# Fitting an antibody to an MD-2-related protein

A largely hydrophobic patch of strands and loops, rich in valine and proline, lies on the MD-2-related lipid-recognition domain-containing protein from Myida. This protein is our target, and an antibody Fv covers the patch.

Target sequence: MYKNCGPDSIKYISMDPCEIEPCVFTKGENVSVTIDFTTNSTVTDVQAKVYGEVAGVFVPFALPNPDGCQGCDLTCPLGAGEQSYTNTFPVLAIYPEIKVVVKWELLDQDSNTLVCFEFPMQITESAGNIY

Starting antibody: VH: DVQLQESGPSLVKPSQTLSLTCSVTGDSISRNFWSWIRKFPGNRLEYMGFVSSDDNTYYNPSLKSRISITRDTSKNQYYLDLNSVTTEDTATYYCANLNSFYWGQGTLVTVSA VL: DIVLTQSPATLSVTPGNSVSLSCRASQSINYILHWYQQKSHESPRLLIKYADELDSGIPSRFSGSGSGTDFTLSINSVETEDFGMYFCQQLVFFVATFGGGTKLEIK

Structure prediction before any mutation:
């Protein structure tokens, strides 16, 4: 389950692996995020900005591929209509084993918000560890 | 105007616990995350860990069995405890909020018999 | 683990000349890299945040560039007050790492 922080554009979101909320991500594994959304006009660029929130503050997360027009299952420029964005990133060993709220934004060429959502997650050493 | 100030002993004997206090003014430690960093002779910086207001902590794996970072929101202070110190723990210790780019002035702690 | 490698370790320069300092990350950190200056017995002083944003009050002779894994701090026309240590620092997902530093000294 996620919280919308942007326009009413999101059809649904899936995350893999995430069988039970809050999503538990294991160091050394990849996480895939898929966002199905709609656009109302031509979009020439899509940039992803991701943040982790702890104790009321958001800290930027260095998403390995922030360019949504490259390797994210989008064909830019986007026309108006239904779109499906997918990005995959590794869970690095340096990441702290904490509970965090992730905020994910997709922005257009003018830095207008196409998508914004937040979801809780936790990082662990081993699959199946408690949250 | 946010200020961080380290306090504690400047000399600690080997095998003892090094305990430092960071006093924060101008902001509340009930928000954000609050870190300890140390600088060894020879200018190497080491990130030690953080504590946040929602009970999250992180400790550098190289220190994990010896380190504790705690807080007292009523005093607006957070603390470093480093157990079983050796002369290799001699360093200048900083408290910091790295998200807002605030650093304390640093305190030199020497570990010597 | 994210390792920051700074080069050169020492850079000798005559005041008035320009220099560039390198910071290389072992994996992409996008733009989330900060540059600090530290003089003897002082706390680190923020120069550049987020790869290329000059912090308030820092002279315009300082500039930063780069993204991904390769980052550069440039100092145009070095002044005598610029000598000291320079560190890069990343803060990806709440955990910081620091480069080994570059010492800028008078030639």

All structures and outcomes here are computed predictions, so real binding may differ. The prefixes H: and L: mark the antibody's heavy and light chains, and unprefixed residues belong to the target. Numbering is sequential along each chain. Each variant is built on and compared with the parent, the best design so far.

## CDR-L3 and the loops around it

Does H:Ser53Arg + L:Val95Pro compromise binding relative to the parent? Yes, severely, the prediction says. H:Ser53 has no steady target contact, whereas L:Val95 rests against Ile94 and Pro96. The variant cannot be placed reliably on the target, so we can only infer a cause: proline may distort CDR-L3, or arginine may crowd CDR-H2.

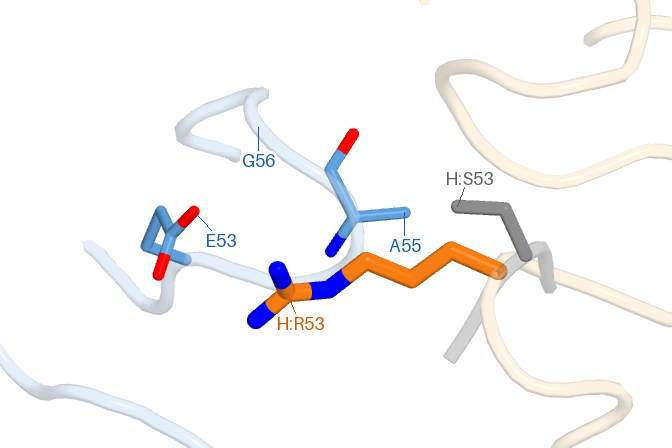
H:Ser53Arg is laid onto the parent's pose near Glu53, Ala55 and Gly56, with the old side chain gray, the new one orange and target residues blue. Each close-up shows one of several predicted models, with close polar atoms joined by dashes; the text counts only contacts that most of the models share.

Suppose we introduce H:Asn32Gly + L:Phe93Leu. What happens to binding? It is expected to weaken a great deal. In CDR-H1, H:Asn32 lies against Val57 and shares a backbone hydrogen bond with Ala55. L:Phe93 nestles among Phe61, Tyr95, Pro96, Val100 and Ile123. Both mutations shrink contacting side chains, and no convincing complex emerges to show which matters.

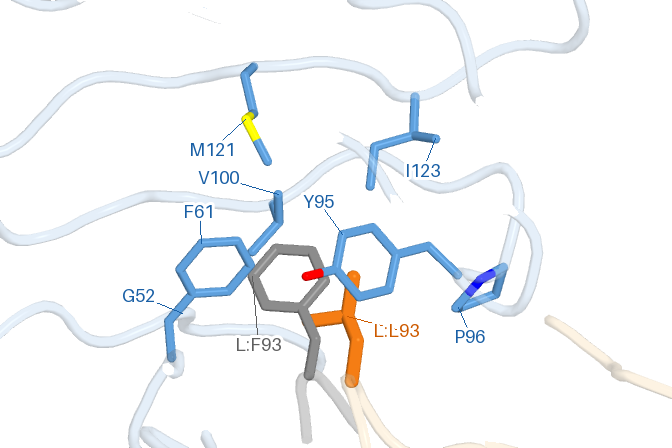
L:Phe93Leu is shown with Phe61, Tyr95, Pro96, Val100 and Ile123.

Should H:Asn32Gly + H:Thr57Leu + L:Phe93Leu be avoided? Yes, predicted binding drops, though less steeply than with the previous pair. The added mutation replaces a CDR-H2 threonine that only grazes Ile98. Leucine there seems to soften the loss, but the complex remains too uncertain to say how.

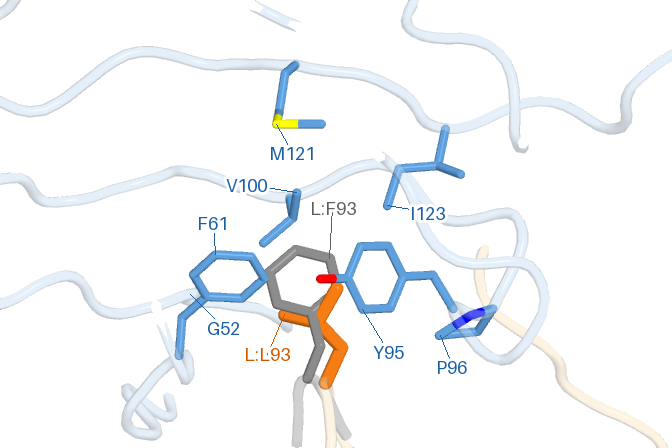
L:Phe93Leu appears among Gly52, Phe61, Tyr95 and Met121.

Would the L:Leu91Glu + L:Phe94Gln variant be predicted to bind more weakly than the parent, or more strongly? Far more weakly, most likely. L:Phe94 sits against Gly52, Val54, Val59, Ile98 and Val100, while L:Leu91 brushes Val59 and Pro60. The new contacts cannot be trusted, but burying a charge and an amide against such nonpolar partners is plausibly costly.

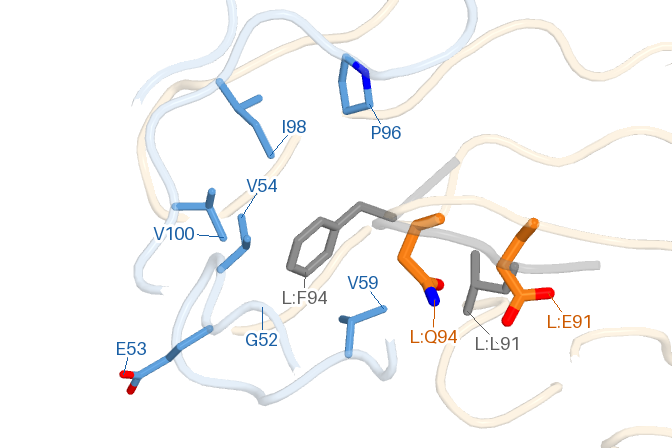
L:Phe94Gln and L:Leu91Glu are drawn with Val54, Val59, Ile98 and Val100.

Would H:Asn56Ser + L:Asn30Gly be expected to raise or lower binding? Lower it, and sharply. Each asparagine hydrogen-bonds to the target's backbone, H:Asn56 at Lys99 and L:Asn30 at Leu63. The former also contacts Ile98, the latter Ala62 and Pro66. Serine may be too short and glycine has no side chain, which could explain why no clear binding arrangement appears.

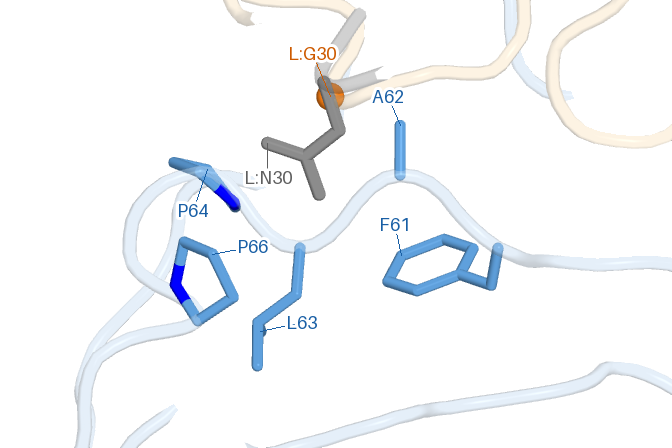
L:Asn30Gly is shown beside Ala62, Leu63 and Pro66.

Does H:Asn32Gly + L:Ile32Val compromise binding? Yes, modelled binding falls a long way, and the antibody's placement becomes doubtful. L:Ile32 in CDR-L1 lies across Pro60, Phe61 and Ala62. Valine is only one carbon smaller, but trimming it while removing the side chain next to Val57 may loosen both chains together.

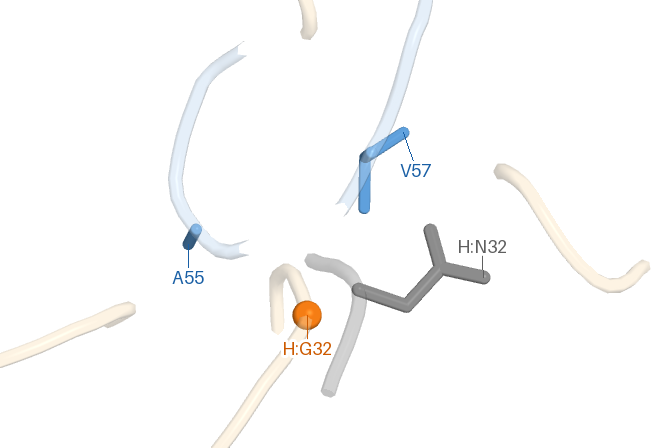
H:Asn32Gly is shown with Ala55 and Val57.

Suppose we make H:Asn32Gly + H:Asn99Ala + L:Phe93Leu. What happens? Predicted binding improves, and this variant replaces the starting design as parent. H:Gly32 keeps the backbone bond to Ala55 but releases Val57. L:Leu93 holds Phe61, Tyr95 and Pro96 while giving up Val100 and Ile123, and L:Val95 loses Ile94. In CDR-H3, H:Asn99 presses on Val59, whereas its alanine replacement merely skims Val57.

Only H:Asn99Ala separates this variant from the pair that fares so badly, so it makes the difference in this background. The thinner contacts do not explain the gain. Perhaps alanine spares the interface a polar amide against a valine.

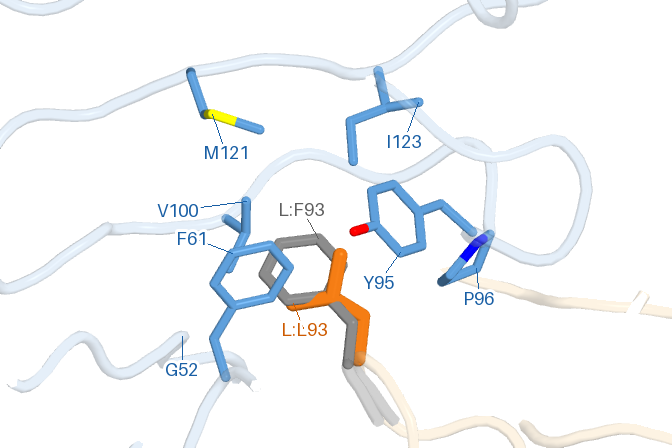
L:Phe93Leu is drawn with Phe61, Tyr95, Pro96, Val100 and Ile123.

## CDR-H2 and the rim of the site

Should H:Asp55Glu + L:Asp55Glu be avoided? No, it boosts predicted binding, and both mutations pass into the parent. Neither aspartate has a steady target contact. With one more methylene, H:Glu55 forms a salt bridge with Lys99, while L:Glu55 in CDR-L2 stays unengaged. The bridge is a plausible explanation, although neither mutation is tested alone.

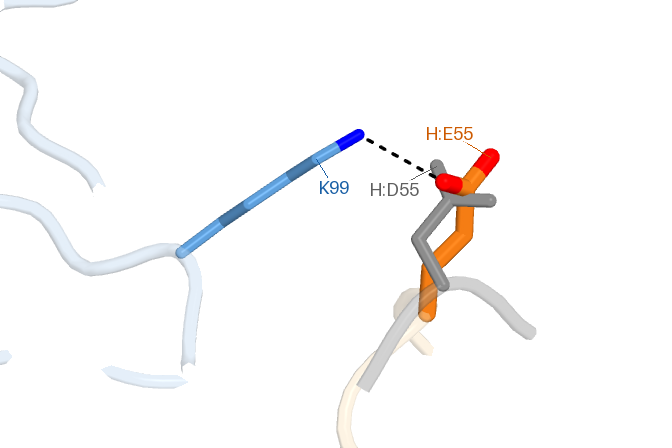
H:Asp55Glu is shown with Lys99.

Would H:Gly32Asn + H:Glu55Gly make binding weaker or stronger? Weaker, the prediction suggests. The restored asparagine keeps the Ala55 bond and regains Val57, but H:Gly55 cannot pair with Lys99. This fits a useful salt bridge, though the asparagine may carry its own cost.

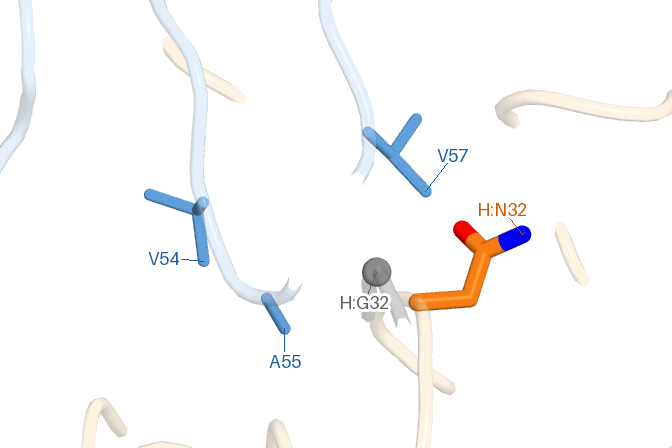
H:Gly32Asn appears beside Val54, Ala55 and Val57.

Relative to the parent, would L:Gln27Phe + L:Leu91Tyr be expected to raise or lower binding? Lower it greatly, most likely. L:Gln27 only brushes Leu92 and Ile94, whereas phenylalanine settles against Pro64, Pro90 and Leu92. L:Leu91 sits against Val59 in this parent, but tyrosine makes only glancing contact with Val59 and Pro60.

Elsewhere, H:Phe33 gains Val54, H:Phe50 gains Pro96 and L:Ile2 gains Leu92. Yet the hydrogen bonds from H:Gly32 and H:Asp54 to Ala55 disappear, as does the one from H:Asn56 to Lys99. The antibody appears to shift, trading bonds to the target's backbone for packing that does not compensate.

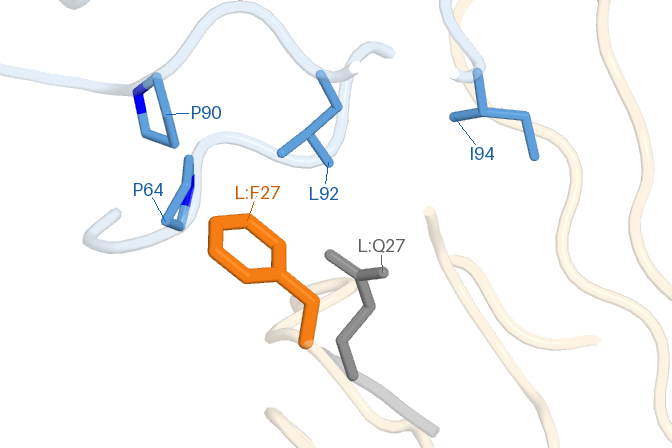
L:Gln27Phe is drawn with Pro64, Pro90, Leu92 and Ile94.

Does H:Ser52Arg + H:Asn56Thr + H:Tyr58Asn compromise binding? Yes, the computed loss is large, with no dependable complex to inspect. In the parent, H:Ser52 lightly touches Val54 and Ala55, H:Asn56 lies along Ile98 and Lys99 with its hydrogen bond, and H:Tyr58 covers Pro96. Arginine may not fit, threonine may miss the bond, and asparagine lacks the aromatic face that suits proline.

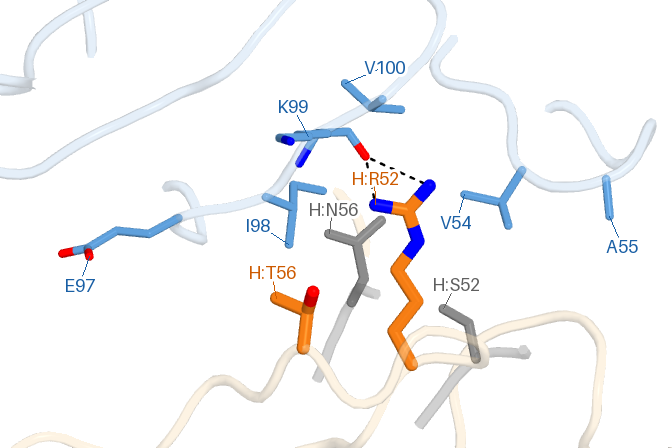
H:Ser52Arg and H:Asn56Thr are shown with Val54, Ala55, Ile98 and Lys99.

## The loops along the target's Gly52 to Ala62 stretch

Suppose H:Arg31Met + L:Phe94Asp enters the binder. What becomes of binding? It is predicted to weaken drastically. H:Arg31 just skirts Ala55, Gly56 and Val57, but L:Phe94 spans Gly52, Glu53, Val54, Val59, Ile98 and Val100. The variant's placement is unresolved, yet aspartate is the natural suspect, bringing negative charge to hydrophobic residues and a glutamate.

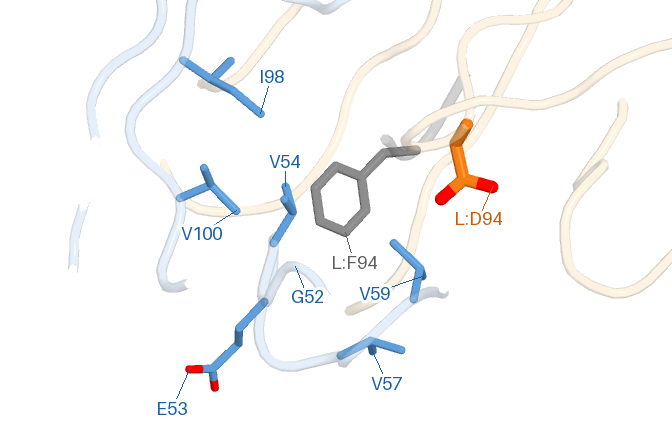
L:Phe94Asp appears with Glu53, Val54, Val59, Ile98 and Val100.

Should we avoid H:Ser30Thr + H:Thr57Leu? No, binding is predicted to improve, and this becomes the parent. H:Thr30 grazes Ala55 just as serine does, and neither residue at H:57 has a steady target contact here. The gains appear elsewhere, as H:Phe33 meets Val54 and L:Leu93 reaches Ile98. The effect may be indirect, through loop shape. H:Thr57Leu also softens a loss in an earlier variant, but here we cannot divide the credit.

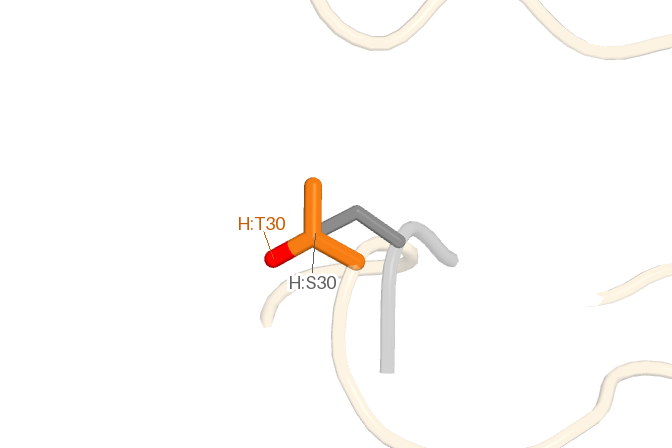
H:Ser30Thr is shown with no target residue close enough to draw.

Would the H:Gly32Trp + H:Asp54Met variant be expected to bind more weakly or more strongly? More weakly, by prediction. Tryptophan preserves the backbone bond to Ala55 and adds contact with Val57. However, H:Asp54 sits against Val54 and Ala55 and hydrogen-bonds to the latter's backbone, and methionine keeps none of this. L:Leu93 also loses Ile98. Once again, reaching Val57 from H:32 does not seem to repay a lost polar contact.

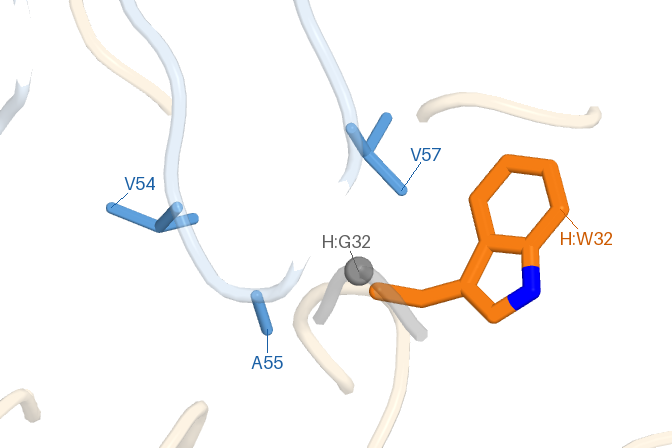
H:Gly32Trp is drawn beside Val54, Ala55 and Val57.

Would L:Asn30Ser + L:Ile32Arg + L:Val92Gly be expected to raise or lower binding? Lower it, by a wide margin. In the parent, L:Asn30 meets Ala62, L:Ile32 covers Pro60 through Ala62, and L:Val92 leans on Tyr95. No credible complex emerges, perhaps because arginine brings bulk and charge to a nonpolar surface while the other mutations remove packing.

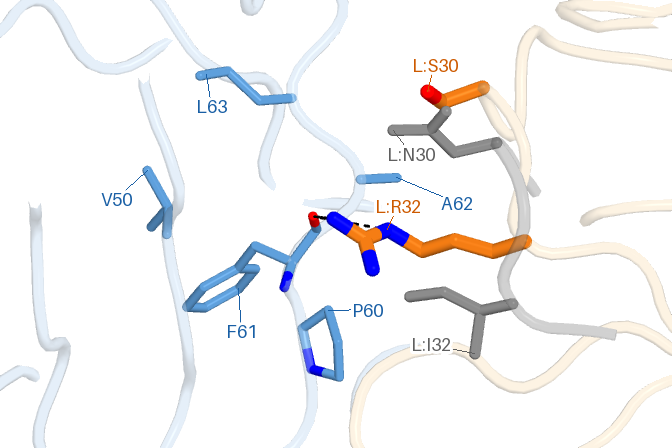
L:Ile32Arg and L:Asn30Ser are shown with Pro60, Phe61, Ala62 and Leu63.

## The whole interface

The best design carries H:Ser30Thr + H:Asn32Gly + H:Asp55Glu + H:Thr57Leu + H:Asn99Ala + L:Asp55Glu + L:Phe93Leu. It is predicted to bind far better than the start, with a confidently modelled interface.

Final sequence: VH: DVQLQESGPSLVKPSQTLSLTCSVTGDSITRGFWSWIRKFPGNRLEYMGFVSSDENLYYNPSLKSRISITRDTSKNQYYLDLNSVTTEDTATYYCANLASFYWGQGTLVTVSA VL: DIVLTQSPATLSVTPGNSVSLSCRASQSINYILHWYQQKSHESPRLLIKYADELESGIPSRFSGSGSGTDFTLSINSVETEDFGMYFCQQLVLFVATFGGGTKLEIK

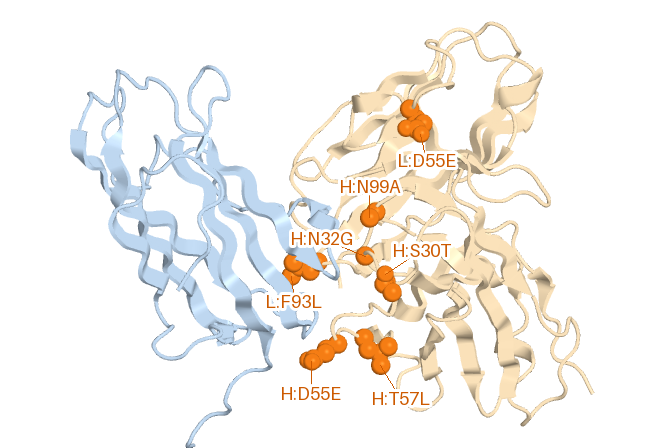
The final complex shows the target in pale blue, the binder in pale orange and side chains that differ from the start as orange spheres.

What does this target want from a binder? The predictions favor a hydrophobic light-chain surface: aromatic L:Phe94 among the valines and Ile98, aliphatic L:Ile32 over Pro60 through Ala62, and L:Val92, L:Leu93 and L:Val95 around Tyr95 and Pro96. The heavy chain adds the rings of H:Phe33 on Val54 and Val59, and H:Tyr58 on Pro96.

Around that packing, they favor polar links: the H:Gly32 backbone and H:Asp54 to Ala55, H:Asn56 to the Lys99 backbone, and H:Glu55 to its charge. Small H:Ala99 is preferred alongside H:Gly32 and L:Leu93, as is the H:Thr30 and H:Leu57 pair.

Since the mutations come in groups, single-position lessons remain inferences. Still, the predictions argue against polar replacements for L:Phe94, charge at L:32 or L:91, and extra packing bought at the expense of hydrogen bonds to the target's backbone.